The binder covered a patch of archaeal elongation factor 1-beta where short stretches of strand meet two loops, one rich in polar residues and the other carrying a phenylalanine. The binder was a nanobody, numbered here sequentially along its chain, as is the target. All structures and binding changes below are a computational model's predictions, not observations.

Target sequence: MGTALLKIKVMPESPETNLEELQEKAKEILEKNSAKGIKFDIEPIAFGLKSLIIGFGVDESQELEPIENALKSMENISSSEVIDMRRAIE

Starting nanobody: QVQLVESGGGLVQAGGSLRLSCAASGSDSSSDDWGWYRQAPGKQRELVAVILSEGVTIYADSVEGRSTISSDNAKNTVYLQLSSLKPEDTAVYYCNAAVKNSDDYSDFDEYWGQGTQVTVSS

A model of the two together, with the target as the first chain:
């Protein structure tokens, strides 16, 4: 029994996309799915654009697909991809 | 030194389509990230579309659903397909390339083309 640690990178749909709103929606999704240690970072990219990096942990026995699908279904994003997945060492 | 040359501009009727091309050349000419900007008379330059190295595309709201950015890395070329053109799309379109100096996205050089005129008649 252990914890899976994930990082998901969310790219906005446009330069006008409100990343704070995306962050709030993502937080709601993650809390409903019993995620822990939820952390958000804003990462600058070229052309004055920014991405949202979402970090969280979930029990290894939990299905990840519903969480990934819910994040991918958020409005006003271009993409949502898992960029890191590790086991926490206990 | 990176040199960018745009082409494909011209006069087109409203409702029409146009494909812009931007070719990169010179030393260090490989680019991972591309952008198209435009500047209409009397307005500030604005971002139109971006394609990033991982294939992610981002579009300004004003052209969403009417434009497609794509790249051909073997030719060091980026394209912007514009459709359902409106008179307000009249502008000089500029290609822009970002070349990373390191793994940090905040550390990059930007290169600009000379621009290509697009004129949409009503």
């Amino acid at each position: 029994m252990g914890t899976a640690l994930l990082k998901i990178k969310v790219m906005p749909e446009s330069p006008e996309t409100n990343l704070e709103e995306l962050q709030e929606k993502a937080k709601e999704i993650l809390e409903k799915n019993s995620a822990k240690g939820i952390k958000f970072d804003i990462e600058p990219i070229a052309f004055g654009l920014k991405s949202l990096i979402i970090g969280f942990g979930v029990d290894e026995s939990q299905e990840l697909e519903p969480i990934e699908n819910a994040l991918k279904s958020m409005e006003n994003i271009s993409s949502s991809e898992v960029i890191d997945m590790r086991r926490a060492i206990e | 030194q990176v040199q960018l040359v745009e082409s494909g501009g011209g006069l087109v009727q409203a409702g029409g389509s146009l494909r812009l091309s931007c070719a990169a050349s010179g030393s260090d000419s490989s680019s991972d990230d591309w952008g198209w900007y435009r500047q209409a008379p009397g307005k500030q330059r604005e971002l139109v579309a971006v394609i990033l190295s991982e294939g992610v595309t981002i579009y300004a709201d004003s052209v969403e659903g009417r434009s497609t950015i794509s790249s051909d890395n073997a030719k060091n070329t980026v394209y912007l397909q514009l459709s359902s053109l409106k008179p307000e799309d009249t502008a000089v379109y500029y290609c822009n390339a970002a070349v990373k100096n390191s793994d940090d996205y905040s550390d990059f050089d930007e290169y600009w083309g000379q621009g290509t005129q697009v004129t949409v008649s009503s």

At the start, the nanobody's Asp33, Tyr37, Val50, Asn96 and Ala98 surrounded the target's Phe47. CDR2 lay across the target's Met11, Ser14 and Leu49, while framework residues met its Pro15, Glu13 and Glu16. Each variant was compared with the reference, the best design up to that point. Changes always refer to the nanobody, and the residues they contacted belong to the target.

The first variant combined N96V and E110Q in CDR3, where Asn96 lay against Phe47 and Glu110 had no steady contact. This form was predicted to grip the target far more tightly and became the reference. Val96 kept the Phe47 contact and Gln110 grazed the ring. Elsewhere, Ile58 gained Pro12 and Phe108 gained Ile45, while Thr57 lost a backbone hydrogen bond to Ser78. Less polarity and charge beside an aromatic ring plausibly helped, though neither change was tested alone.

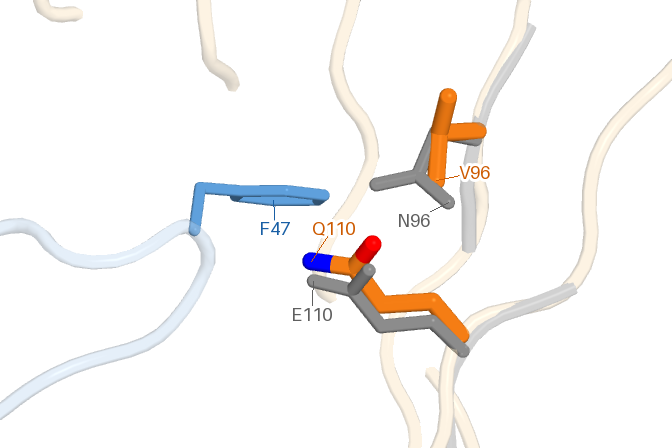
N96V and E110Q beside the target's Phe47, with old side chains gray, new ones orange and target residues blue. Dashes in these pictures mark polar contacts in a single prediction; the text goes by what most predictions agree on, which may be fewer bonds.

Next came W34V, E54S and V96N. Trp34 in CDR1 had grazed Phe47, Glu54 in CDR2 had brushed Lys9 and Met11, and Val96 had rested on Phe47. In the model, this combination greatly reduced affinity and left no reliable pose. Restoring a polar amide beside Phe47 may have contributed, but the starting design had docked with Asn96, so that was an incomplete explanation.

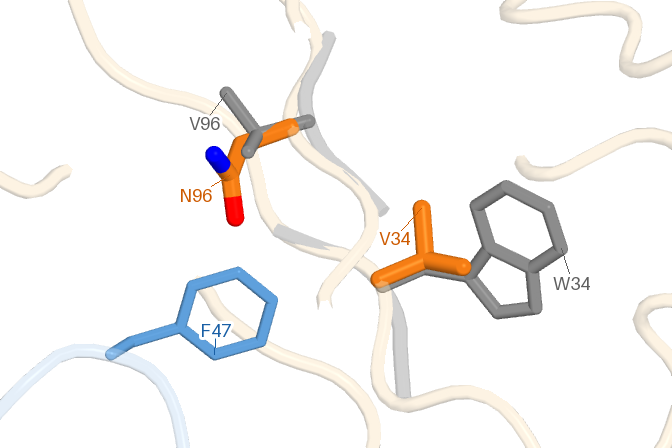
V96N and W34V near the target's Phe47, with the variant laid onto the reference's pose.

L52I and Y59V altered CDR2, where Leu52 lightly touched Met11, Ile45 and Ala46, and Tyr59 shared a backbone-to-backbone hydrogen bond with Glu13. The pair was predicted to impair binding severely, and the complex could not be placed with confidence. Both new side chains branch close to the backbone, which might have disturbed CDR2, but their effects could not be separated.

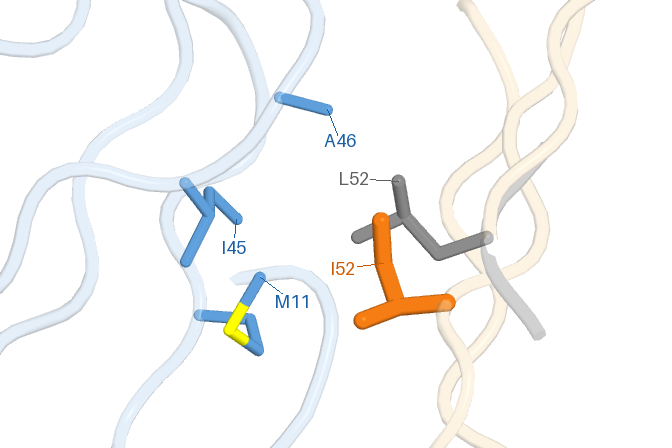
L52I with the target's Met11, Ile45 and Ala46.

L52A and I58G shortened the same leucine and removed a side chain that lay on Pro12, Ser14 and Leu49. Computed binding was far weaker, with no dependable pose. The likely cost was lost hydrophobic surface, perhaps compounded by glycine's flexibility.

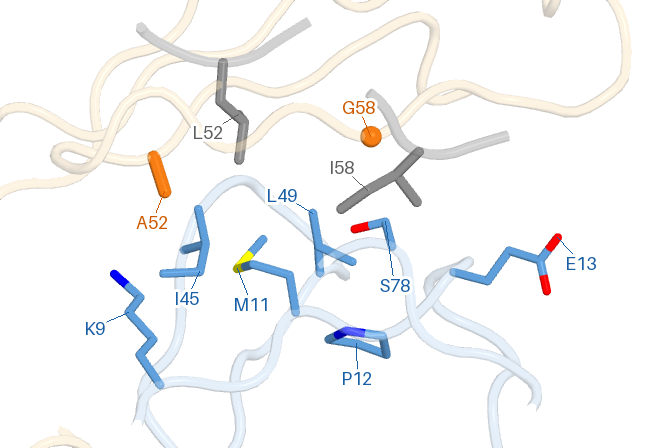
I58G and L52A with the target's Lys9, Met11, Pro12, Glu13, Ile45, Leu49 and Ser78.

I58V trimmed that isoleucine by a methyl group, while A97K replaced a CDR3 alanine that grazed Phe47. Affinity was expected to decrease. Val58 held Ser14 and Leu49 but lost Pro12, and Lys97 found no steady partner, although Thr57 regained its bond to Ser78. The shorter reach or the added charge could have been responsible.

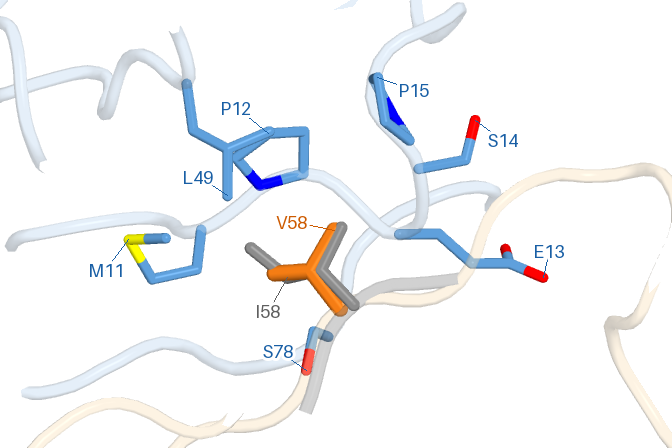
I58V with the target's Met11 through Pro15, Leu49 and Ser78.

I58N put an amide where Ile58 had met Pro12, Ser14 and Leu49, and A98I enlarged a CDR3 residue lying against Phe47. This form was predicted to hold the target far less tightly, and its pose was uncertain. Asparagine probably suited the largely nonpolar patch poorly, and isoleucine may have crowded the ring.

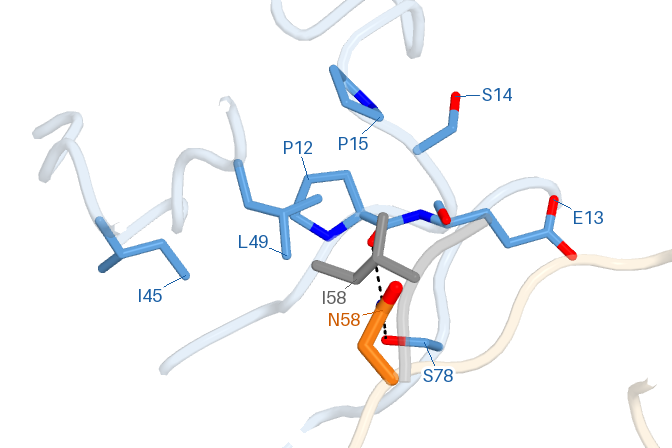
I58N with the target's Pro12 through Pro15, Ile45, Leu49 and Ser78.

S102A and F108W both fell in CDR3. Ser102 had no lasting contact, whereas Phe108 covered Ile45 and Ala46. The model rated the pair as affinity-enhancing, and it became the reference. Trp108 kept those contacts and extended to Pro44, while Ala102 stayed off the target. The broader indole ring was the likelier cause, though an effect of alanine on loop shape remained possible.

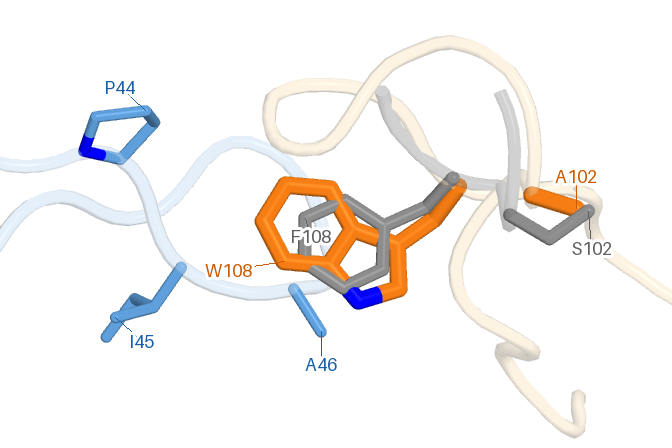
F108W and S102A with the target's Pro44, Ile45 and Ala46.

A102P and W108F revisited those positions, the alanine out of contact and the tryptophan spanning Pro44 to Ala46. Together they impaired predicted binding. Phe108 retained Ile45 and Ala46 but lost Pro44, consistent with a benefit from the larger ring. Pro102 made no steady contact but could have constrained the loop.

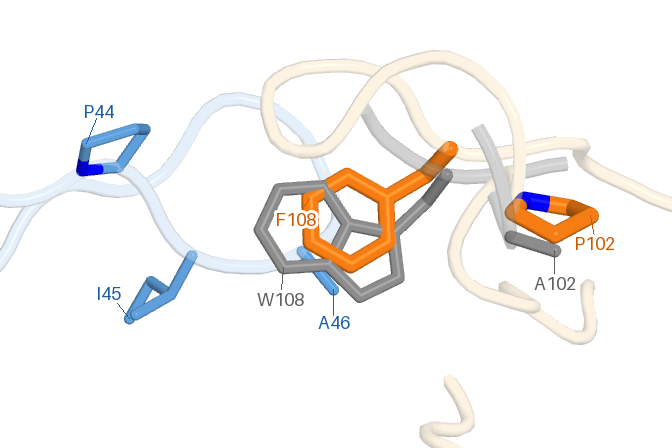
W108F and A102P with the target's Pro44, Ile45 and Ala46.

E54S and V56I changed CDR2, where Glu54 skimmed Lys9 and Met11 and Val56 sat against Met11. Computed binding was weaker. Ser54 lost touch with the target, Ile56 stayed on Met11, and Ile58 slipped off Pro12. Removing an acid near Lys9 may have cost some attraction, or the extra bulk may have shifted CDR2.

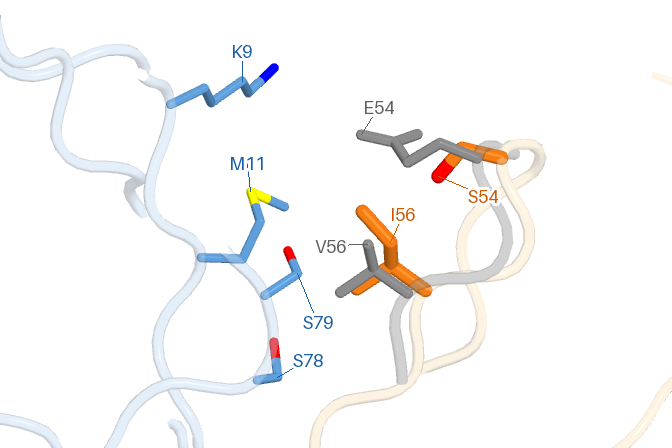
V56I and E54S with the target's Lys9, Met11, Ser78 and Ser79.

D33N, V50L and I58V came together. Asp33 had by then settled against Ala46, Val50 met Phe47 and Leu49, and Ile58 reached Pro12, Ser14, Pro15 and Leu49. Affinity was expected to fall sharply, and no convincing pose emerged. Reshaping both neighbours of Leu49 may have spoiled the fit, though the lost charge at position 33 could also have mattered.

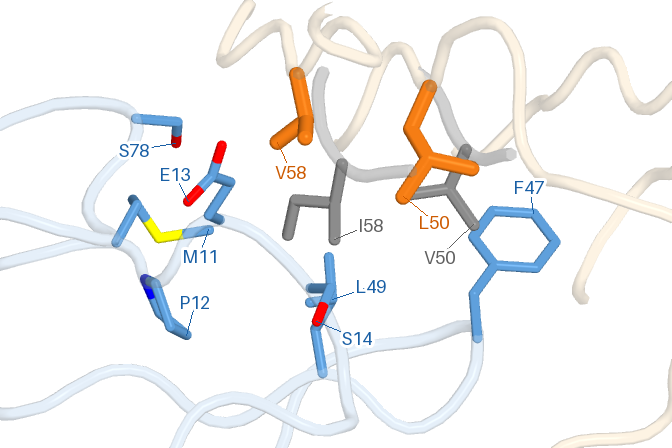
I58V and V50L with the target's Met11 through Ser14, Phe47, Leu49 and Ser78.

A98F and Q110L added hydrophobic character around Phe47, which Ala98 contacted directly and Gln110 only marginally. The predicted grip was far looser, with no trustworthy pose. As with A98I, the result suggested little spare room at position 98, although neither enlargement was tried alone.

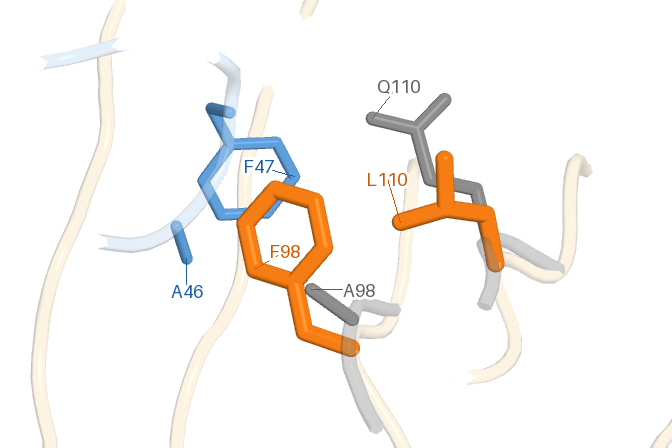
A98F and Q110L near the target's Ala46 and Phe47, with the variant laid onto the reference's pose.

W34V, Y59V and S106D spanned all three CDRs. Trp34 had grazed Phe47, Tyr59 had bonded to Glu13 through its backbone, and Ser106 had brushed Pro44. The combination enhanced modelled affinity and became the reference. Val34 still grazed Phe47, Val59 kept the backbone bond, and Asp106 had no steady contact. Thr57 recovered its bond to Ser78, while the nanobody's Leu47 lost contact with Phe47. These shifts did not clearly explain the gain. Both valines were tolerated here, which cast suspicion on the changes that had accompanied them earlier.

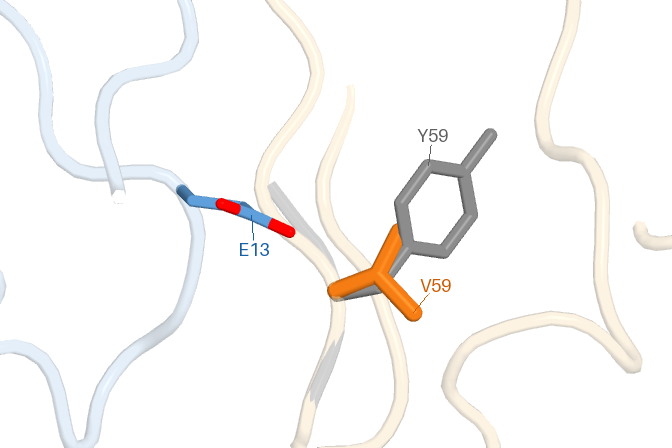
Y59V with the target's Glu13.

V34L and G35A enlarged CDR1 residues at the edge of Phe47, while W108F reduced the ring covering Pro44 to Ala46. The set was predicted to impair binding. Leu34 remained marginal, Ala35 pressed against Phe47, and Phe108 again lost Pro44. That recurring loss supported tryptophan at 108, and the closer contact with Phe47 apparently did not compensate.

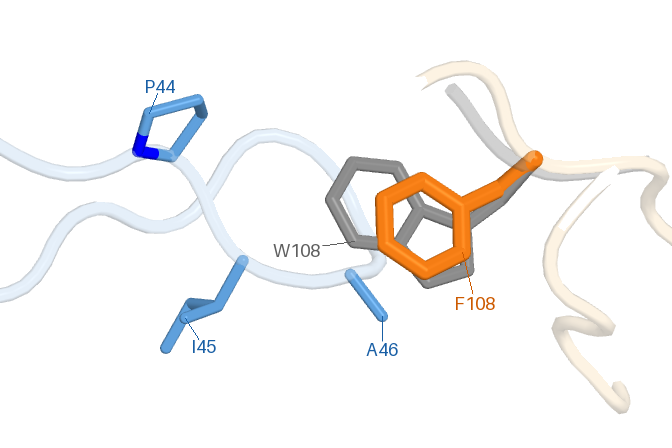
W108F with the target's Pro44, Ile45 and Ala46.

G35S, T57I and V59R replaced the glycine bordering Phe47 and the residues making backbone bonds to Ser78 and Glu13. Computed binding was far weaker, and the pose was unresolved. Those bonds did not directly need the side chains, so the contacts explained little. Crowding at position 35 or distortion of CDR2 were both possible.

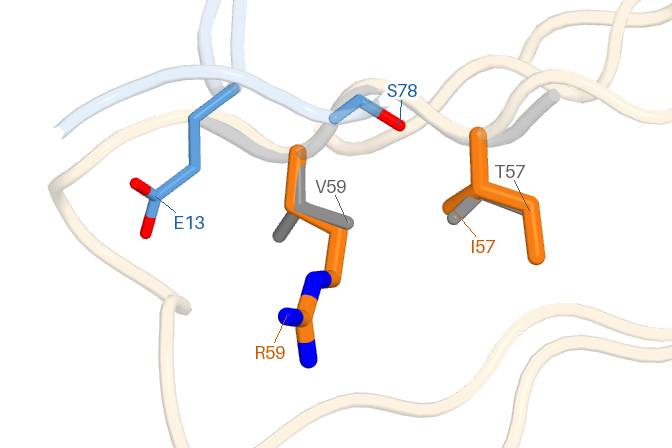
V59R and T57I near the target's Glu13 and Ser78, with the variant laid onto the reference's pose.

V50I and L52I reshaped CDR2, where Val50 lay against Phe47 and Leu49, and Leu52 lightly touched Met11 and Ile45. Affinity was expected to drop steeply. Ile52 settled onto Ile45 and Ile50 kept Phe47, but Ile50 and the nanobody's Leu47 both lost Leu49, and Ile58 lost Pro12 and Ser14. The altered shapes probably levered this side of the binder away from the target.

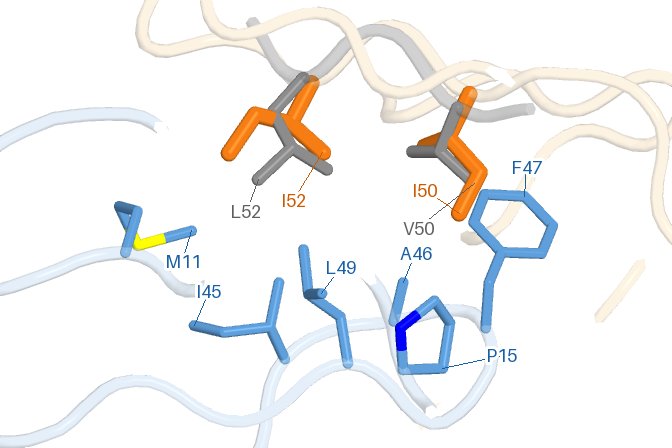
V50I and L52I with the target's Met11, Pro15, Ile45, Ala46, Phe47 and Leu49.

D33E, L52S and V56L replaced Asp33 on Ala46, Leu52 near Met11 and Ile45, and Val56 on Met11. This form was predicted to grip far less tightly and could not be positioned reliably. Serine removed nonpolar surface, and the longer side chains may have crowded their partners. Every variant replacing Leu52 had fared much worse, though always alongside other changes.

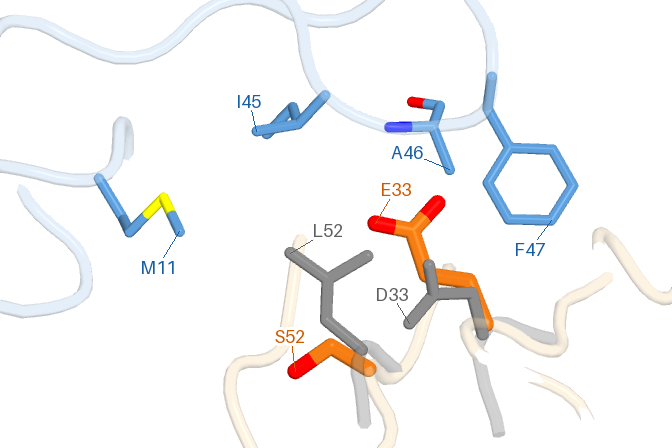
D33E and L52S near the target's Met11, Ile45, Ala46 and Phe47, with the variant laid onto the reference's pose.

The best design overall carried W34V, Y59V, N96V, S102A, S106D, F108W and E110Q. It was predicted to bind far better than the start, with a confidently modelled interface.

Final nanobody: QVQLVESGGGLVQAGGSLRLSCAASGSDSSSDDVGWYRQAPGKQRELVAVILSEGVTIVADSVEGRSTISSDNAKNTVYLQLSSLKPEDTAVYYCVAAVKNADDYDDWDQYWGQGTQVTVSS

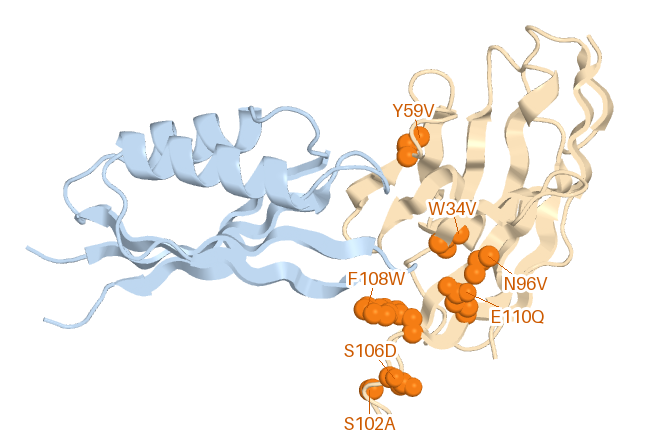
The whole final complex, with the target pale blue, the binder pale orange and side chains that differ from the start as orange spheres.

The predictions favored a snug, mostly nonpolar pocket for the target's Phe47, built from the nanobody's Tyr37, Val50, Val96 and a small Ala98, with Gly35 alongside. They favored a broad aromatic, Trp108, over the target's Pro44 to Ala46, with Asp33 retained beside Ala46. CDR2 did best with its original aliphatic shapes: Val56 on Met11, Leu52 nearby, and Ile58 reaching Pro12, Ser14, Pro15 and Leu49, helped by framework Leu47.

Positions 57 and 59 supplied backbone bonds to Ser78 and Glu13, and position 59 needed no aromatic ring. The nanobody's Asp61 hydrogen-bonded to Ser14 and Glu16, but it and Glu64 remained close to like charges on the target, and neither was varied. On this evidence, drawn entirely from combined changes, the predictions argued against added bulk at 35, 50, 56 or 98, a smaller ring at 108, shorter or polar side chains at 58, and replacing Leu52 or Glu54.